Sequence changes in a minibinder designed against segregation and condensation protein B

The target is segregation and condensation protein B from Halobacteroidaceae.

Target sequence: MNKQEAKAAVEALLFMATDSLAVKDIKEVTNLTTTEVNQILTQLKEDYQAVDKGIKLVQVNQGFQFQTKSEYRSFIKAMHKPKEDNTLSQAALETLAIIAYKQPATRSEVEEIRGVNVEKALKTIQKRGLVEEKGRKDAIGRPIIYGTTDLFLEYMGLSSLDELPPPQEFNEVDDSEIEEELDNEPDA

Starting binder sequence: SEEKLEEIRKAYRKAFKKAKKEFKKENGEDDDYDDEYDEDVEFTEEEAPILLQFFLKEFLAEFKALQ

Predicted structure:
């Protein structure tokens, strides 16, 4: 497979993928080397930066995917307006943001922060693929733990969760850490 | 910790209000009279990530102020 054919094949794979594609996935289908795949991805990313391209190639945390450029969102909105409900309510956005910072989080933990029931909002953002079940907490009822997905990173235009504030800023302070601070003050 | 939760709730609501205000500013609409919280207001696929980015930025600022 020559260089032009390889680039076209990778482009076609990225076009047909419903989720981001990792380099390893592309390698397995194309039999290209890691170096060849990375070179092709770099070239595709540069090609799609041209002003006459309506889509861009972005790197999500674990792979690559095509997205529409933001300047054409109004055209995309107009096309989809009568066919599907791609809206998110304010409740869904608030719930999503809380999970992004508190993950791994249960429904109950999110509800405590929001102060209201989140069942509908959580169902919506799960259905949209923005959050997913990560397991179950060892607590009464063994509640489901939620966290964000790679699609959430794409939705935000982020490369990784590290571009958000650390999620543990919502966590309770460990008493042992407090004791270390107190040990710096002599007891009278 | 319940006092901390109330501060967090106030912070995220303030952050979202700021984000909506920035969005309305781009539309040139001056609608200060409608400050009522309405969780059923829907945002399009174009609007939602913009509002979410502003919200996360403002919420982080408020959350760090609580630390």
């Amino acid at each position: 497979m020559n260089k032009q054919e390889a680039k076209a094949a990778v482009e076609a794979l990225l076009f047909m993928a419903t989720d981001s594609l990792a380099v390893k996935d592309i390698k397995e289908v194309t039999n290209l080397t890691t170096t060849e795949v990375n070179q092709i991805l770099t070239q595709l990313k540069e090609d799609y930066q041209a002003v006459d391209k309506g889509i861009k190639l972005v790197q999500v945390n674990q792979g690559f995917q095509f997205q529409t450029k933001s300047e054409y969102r109004s055209f995309i909105k107009a096309m989809h307006k009568p066919k599907e409900d791609n809206t998110l309510s304010q409740a869904a956005l608030e719930t999503l943001a809380i999970i992004a910072y508190k993950q791994p989080a249960t429904r109950s933990e999110v509800e405590e922060i929001r102060g209201v029931n989140v069942e509908k909002a959580l169902k919506t953002i799960q259905k949209r693929g923005l959050v997913e079940e990560k397991g179950r907490k060892d607590a009464i009822g063994r509640p489901i733990i939620y966290g964000t997905t790679d699609l959430f990173l794409e939705y935000m235009g982020l490369s990784s969760l590290d571009e958000l504030p650390p999620p543990q800023e919502f966590n309770e302070v460990d008493d042992s850490e407090i004791e270390e601070e107190l040990d710096n003050e002599p007891d009278a | 910790s319940e006092e901390k939760l109330e501060e967090i709730r106030k912070a995220y609501r303030k952050a979202f209000k700021k984000a909506k205000k920035e969005f309305k500013k781009e539309n040139g609409e001056d609608d200060d009279y409608d400050d009522e919280y309405d969780e059923d207001v829907e945002f399009t696929e174009e609007e939602a990530p913009i509002l979410l980015q502003f919200f996360l930025k403002e919420f982080l600022a408020e959350f760090k102020a609580l630390q």

All structures and binding outcomes described here are computed predictions, not measurements.

Step 1 makes the binder swaps E39P, P49V, F55N and F63L, and the predicted effect is a looser hold on the target. Position 39 lies in a loop and the others in helix 2. Neither this variant nor the starting design is placed reliably on the target, so contacts cannot explain the difference. The starting design remains the parent sequence, on which the next swaps are made.

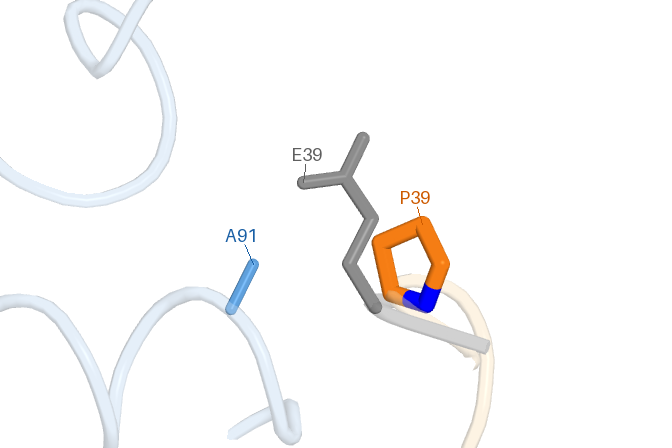
E39P near target A91, with the old side chain in gray, the new one in orange and the target in blue. In every panel, a dashed line is a polar contact in that particular model; some don't hold up in repeat predictions, and the text doesn't count them.

In step 2, R13D, Y37Q, P49V and L56V are predicted to weaken binding. They reverse a charge in helix 1, remove an aromatic ring from the loop and add valines, which generally suit helices poorly, to helix 2. The binding mode is still uncertain, and the swaps are dropped.

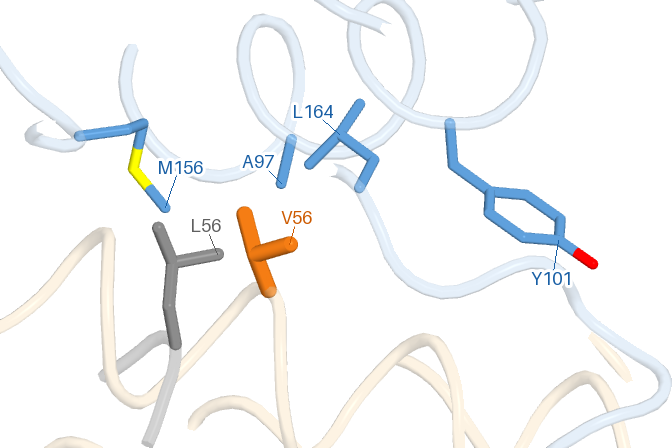
L56V with target A97, Y101, M156 and L164.

Step 3 evaluates F43Y and K64A, and this binder is expected to bind far more strongly than the parent sequence. A defined pose now emerges. In the loop, Y43 forms a backbone hydrogen bond with target L88, hydrogen bonds to target Q90 and rests against target Q90 and L93. Tyrosine keeps the ring of phenylalanine and adds a hydroxyl, which plausibly suits this partly polar patch. A64 in helix 2 makes no lasting contact, but the swaps are not tested separately. Both are carried forward.

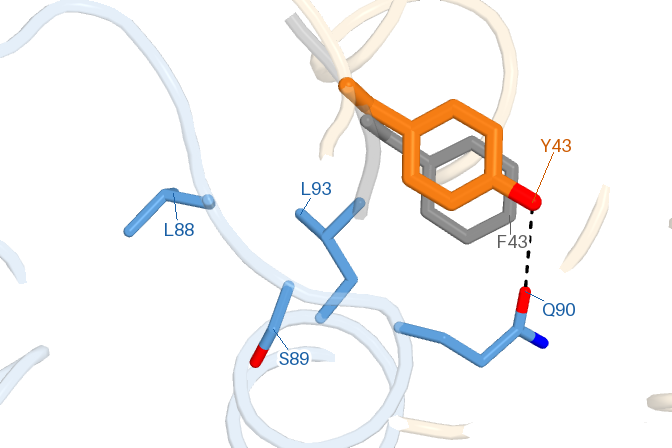
F43Y with target L88, S89, Q90 and L93.

Step 4 turns to V41P and F63L, which hurt predicted binding. In the loop, P41 keeps the backbone hydrogen bond to target Q90, and in helix 2, L63 still meets target Y101 while adding target F170. The binder moves, however, and its Y37 and E39 lose hydrogen bonds to target E94 and Q90, respectively. Poorer anchoring of the loop may be responsible. Neither swap is kept.

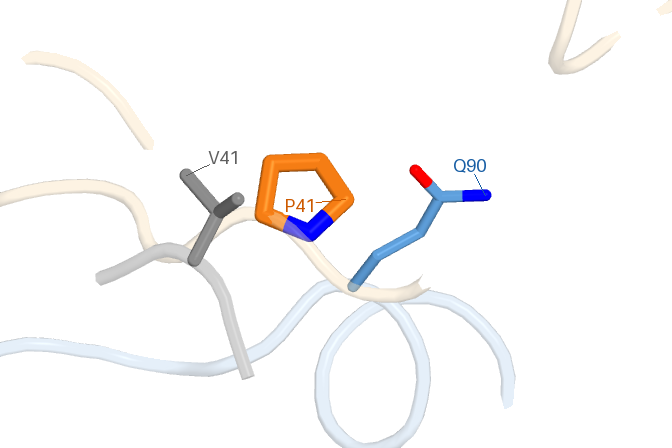
V41P beside target Q90.

The step 5 variant, E42F with F59Y, looks like a large step backward in the prediction. In the parent sequence, loop residue E42 hydrogen bonds to target T87, and F59 in helix 2 lies against target A97, I98 and Y101. The variant has no dependable pose. Losing the polar contact or bringing a hydroxyl into a nonpolar patch could each contribute, and the parent sequence stands.

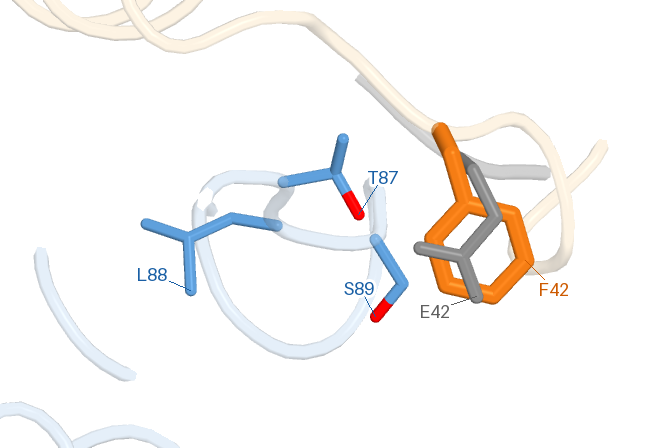
E42F with target T87, L88 and S89.

Step 6 introduces V41H, E42H, T44S and L52I, and the modelled hold is much looser. In the loop, H41 keeps its backbone bond and S44 stays peripheral, but H42 lacks the hydrogen bond to target T87. In helix 2, I52 retains target L96, A97 and M156 while trading target F152 for L93. Binder E39 also loses its backbone bonds to target Q90 and A91, again suggesting a less secure loop. The set is discarded.

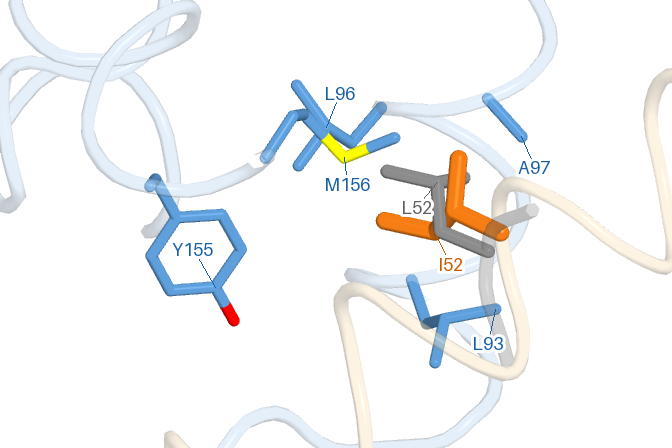
L52I among target L93, L96, A97, Y155 and M156.

In step 7, E42L and L56F greatly weaken computed binding. The L42 side chain cannot hydrogen bond to target T87 and touches only target S89. In helix 2, F56 gives up target Y101 but adds target A100, F152, M156 and P165. The larger ring may displace the binder, whose Y43 loses its hydrogen bond to target Q90. The parent sequence is retained.

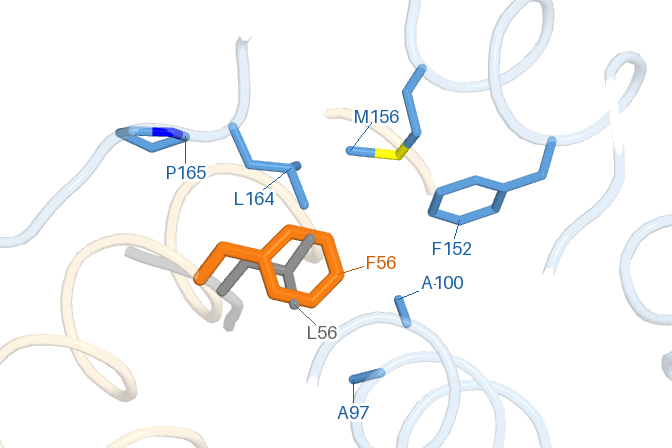
L56F among target A97, A100, F152, M156, L164 and P165.

Step 8 evaluates E39K, F55M, L56D and A61S, giving a binder predicted to bind far more weakly than the parent sequence. Beforehand, E39 forms a salt bridge with target R114, F55 covers target L93, E94 and A97, and L56 meets target A97, Y101 and L164, while A61 has no regular partner. Afterward, the binder cannot be placed with confidence. Aspartate in a hydrophobic patch and lysine near an arginine are both plausible costs. None of the swaps is kept.

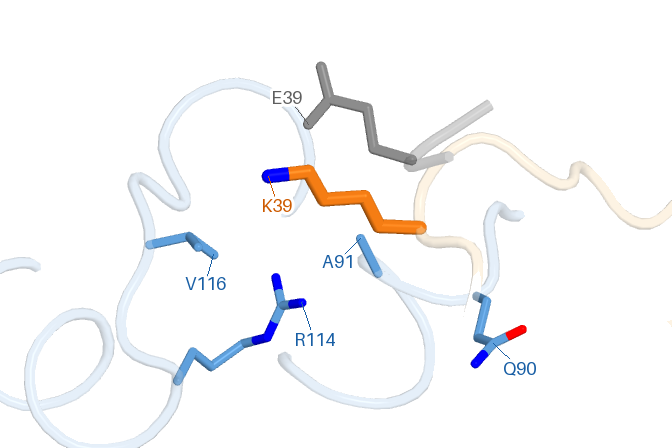
E39K with target Q90, A91, R114 and V116.

Step 9 concerns R13Q and F63Y, which hurt predicted binding severely. Position 13 has no stable target contact in either form. Y63 stays on target Y101 and adds a hydrogen bond to target K102, but binder F59 comes away from target A97 and I98. The new bond may be poor compensation for that nonpolar packing, and the pair is dropped.

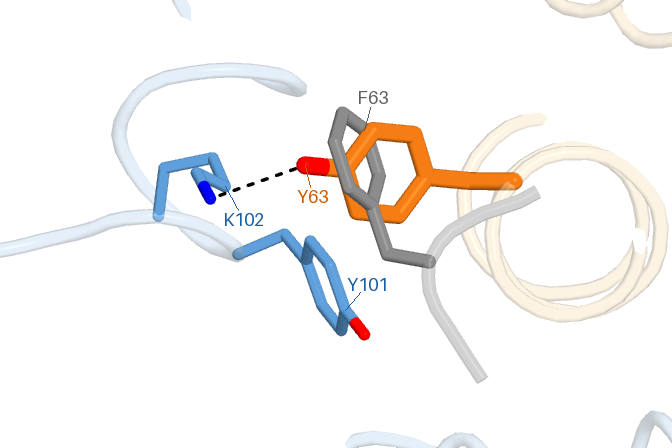
F63Y with target Y101 and K102.

The step 10 variant, E39L with Q67M, is modelled as a large setback. L39 keeps the backbone bond to target A91 but loses the one to target Q90 and the salt bridge to target R114. The binder's terminal residue 67 remains free of steady contacts. As the pose changes, Y43 loses its hydrogen bond to target Q90 and F55 leaves target L93, so the cost may be spread across the interface. The parent sequence is unchanged.

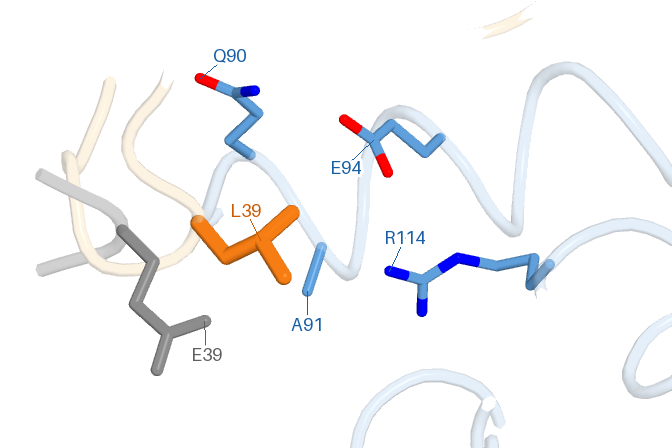
E39L with target Q90, A91, E94 and R114.

Step 11 makes V41E and L60A, and the predicted hold is looser. E41 preserves the backbone bond to target Q90. In helix 2, A60 contacts target Y101 and P165, where leucine reached target Y101 and P167. Binder L52, L56 and F63 lose target F152, L164 and Y101, respectively, which suggests a less well seated helix. This variant is set aside.

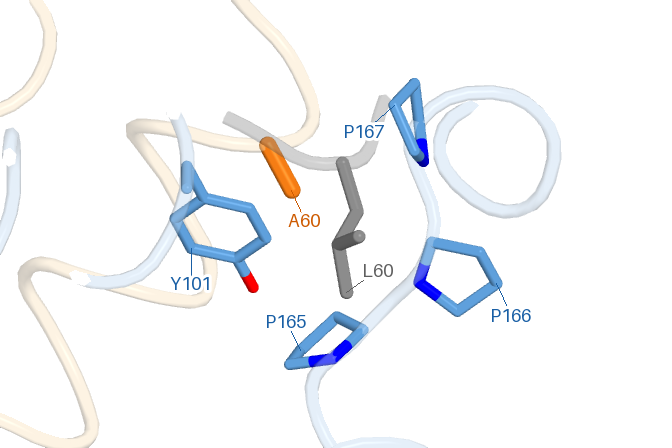
L60A with target Y101, P165, P166 and P167.

In step 12, E39P and L60A strengthen predicted binding. P39 gives up the salt bridge to target R114 but keeps the backbone bonds to target Q90 and A91. A60 only grazes target Y101, while binder L52 exchanges target F152 for L93 and Y155. Because L60A also appears in step 11, the difference points to the accompanying loop swap. Proline may steady a backbone shape that suits the target, although it does not rescue the combination in step 1. Both swaps enter the parent sequence.

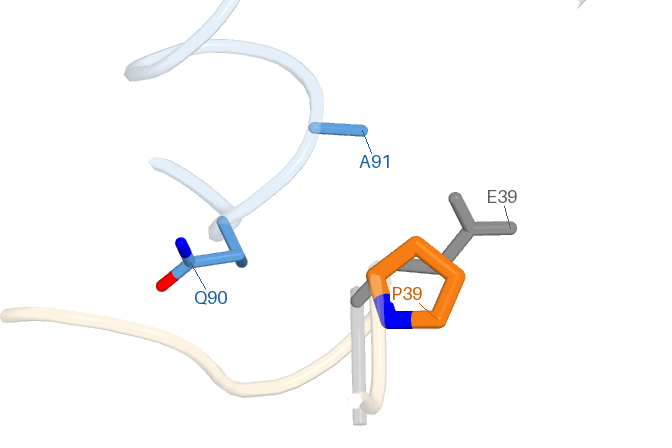
E39P with target Q90 and A91.

Step 13 evaluates E7A and A48S, and the binder is expected to bind far more weakly than the parent sequence. Position 7 in helix 1 has no persistent target partner. In helix 2, A48 sits against target L93 and Y155, whereas S48 keeps only L93. Binder L52 also loses target Y155, and F55 loses target L93. A hydroxyl may be unwelcome on this largely nonpolar surface. Neither swap is retained.

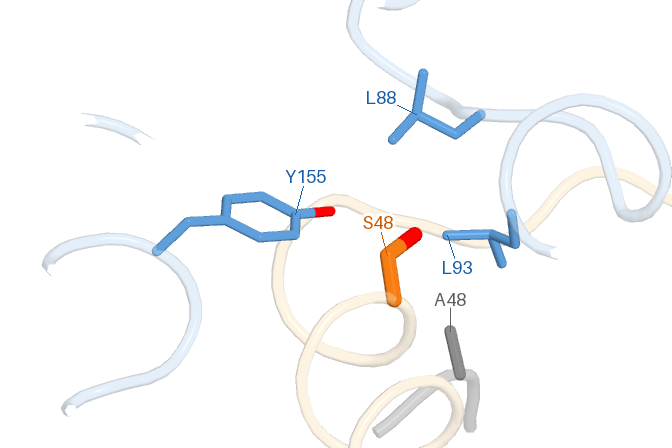
A48S with target L88, L93 and Y155.

Step 14 takes up L5F, K10E, E46R and Q53H, which substantially hurt computed binding. In helix 1, F5 makes fuller contact with target E112 than leucine does, but binder R9 stops packing there. In helix 2, H53 lacks the hydrogen bond that Q53 makes to the backbone of target M156. These losses may matter, as may the charge reversals at positions 10 and 46, though neither position holds a target contact. The set is discarded.

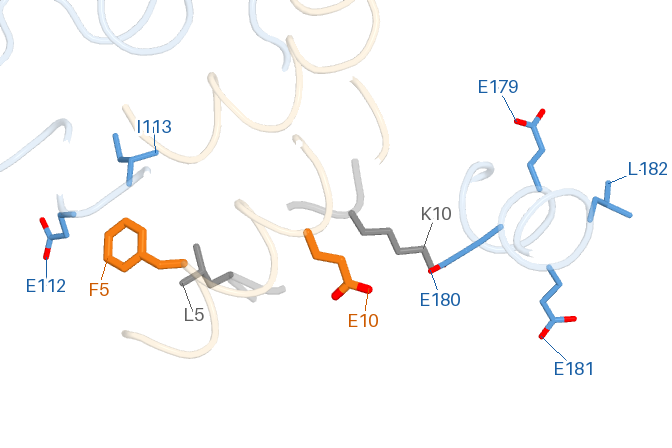
L5F and K10E with target E112, I113, E179, E180, E181 and L182.

The step 15 variant, L56F with K57L, looks much poorer in the prediction. F56 keeps the partners of leucine and adds target F152, M156 and P165, plus a backbone hydrogen bond with target Y101. L57 merely brushes target P165. As in step 7, the binder shifts and Y43 loses its hydrogen bond to target Q90, consistent with extra bulk at position 56 disturbing the fit elsewhere. The parent sequence stands.

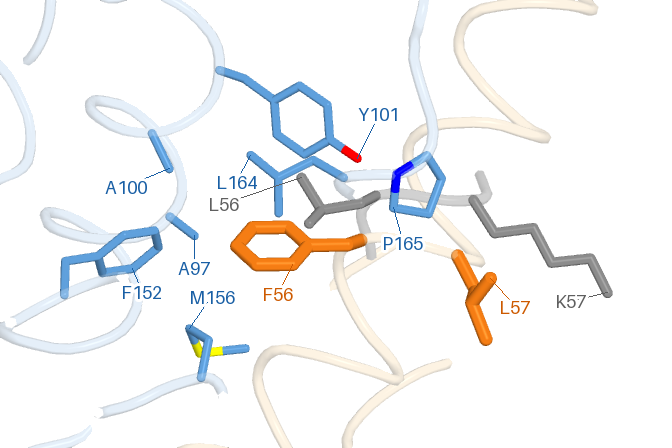
L56F and K57L with target A97, A100, Y101, F152, M156, L164 and P165.

Step 16 introduces R9F and K10Q in helix 1, and the modelled hold is much looser. R9 hydrogen bonds to the backbone of target E112, whereas F9 lies against target I113 and R114 with no side-chain donor. Position 10 still lacks a steady partner. Binder Y12 and A48 also lose target I113 and Y155, respectively, so the arginine may help to position the binder. Both swaps are dropped.

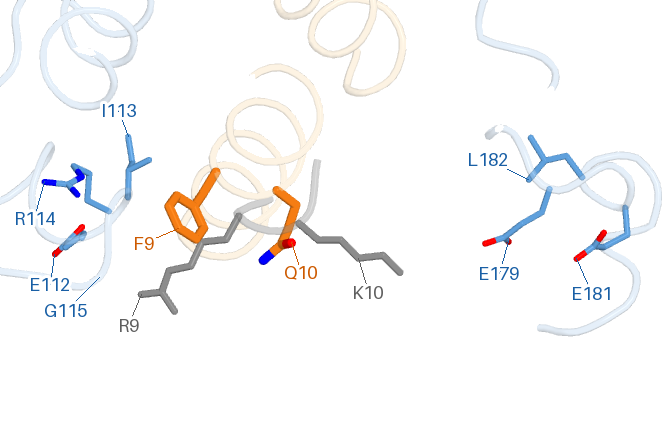
R9F and K10Q with target E112, I113, R114, G115, E179, E181 and L182.

In step 17, F16L, F54Y, E58F and A61I strengthen predicted binding. In helix 1, L16 keeps target E94 but no longer reaches target I98. In helix 2, Y54 and I61 make no lasting contact, and F58 only skims target D174. Binder R9 loses packing on target E112 and I113, while Y12 gains a hydrogen bond to target E94 and contact with target R114, and K20 bonds to target Q90. The smaller leucine may let helix 1 settle differently, but no swap is isolated, and the same Y12 bond appears in several unfavorable variants. All four swaps are carried forward.

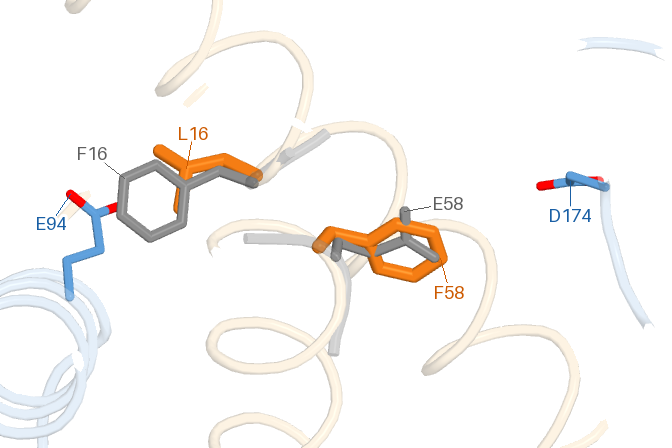
F16L and E58F with target E94 and D174.

Step 18 evaluates E42D and A48L, and this binder is predicted to bind far more weakly than the parent sequence. E42 hydrogen bonds to target T87 and A48 fits against target L93 and Y155, but the variant has no reliable pose. Aspartate may be too short to preserve the bond, or leucine too large for the space. Neither is kept.

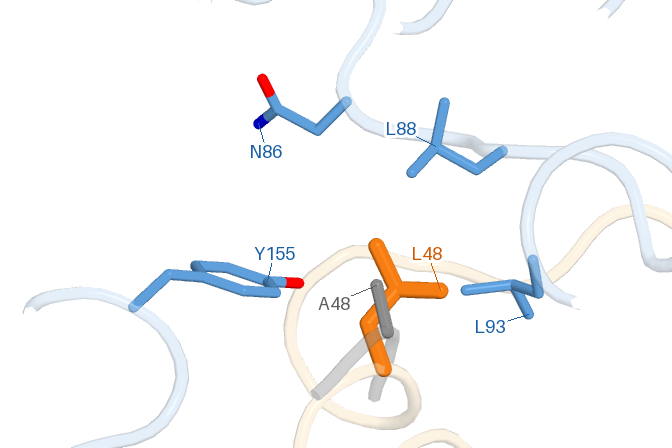
A48L with target N86, L88, L93 and Y155.

The best design overall comes from step 17 and carries F16L, E39P, F43Y, F54Y, E58F, L60A, A61I and K64A. It is predicted to bind far better than the starting design, and its interface is modelled with confidence.

Final binder sequence: SEEKLEEIRKAYRKALKKAKKEFKKENGEDDDYDDEYDPDVEYTEEEAPILLQYFLKFFAIEFAALQ

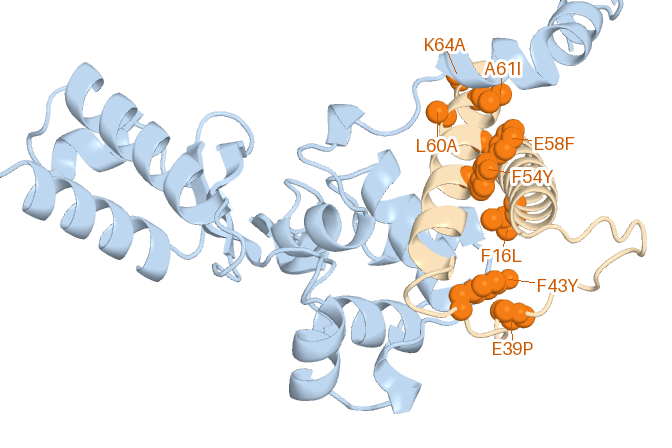
The final complex, with the target in pale blue, the binder in pale orange and side chains that differ from the start as orange spheres.

The predictions favor a binder loop that pairs with the backbone of target L88, Q90 and A91 through binder positions 39, 41 and 43. The preferred loop has proline at 39, glutamate at 42 to reach target T87, and tyrosine at 43 against target Q90 and L93. On either side, Y37 hydrogen bonds to target E94 and R114, and E45 forms salt bridges with target K77 and R128. Helix 1 supplies further hydrogen-bonding side chains, with R9 reaching the backbone of target E112, Y12 reaching target E94 and R114, and K20 reaching target Q90.

On helix 2, the predictions favor a nonpolar face over target L93, A97, Y101, Y155 and M156. It consists of a small alanine at 48, proline at 49, leucines at 52 and 56, and phenylalanines at 55, 59 and 63. They disfavor replacing E42, even with aspartate, or exchanging R9 for phenylalanine. They also disfavor a polar or bulky residue at 48, valine, phenylalanine or aspartate at 56, and tyrosine at 59 or 63. Every step combines swaps, so these preferences at single positions remain inferences.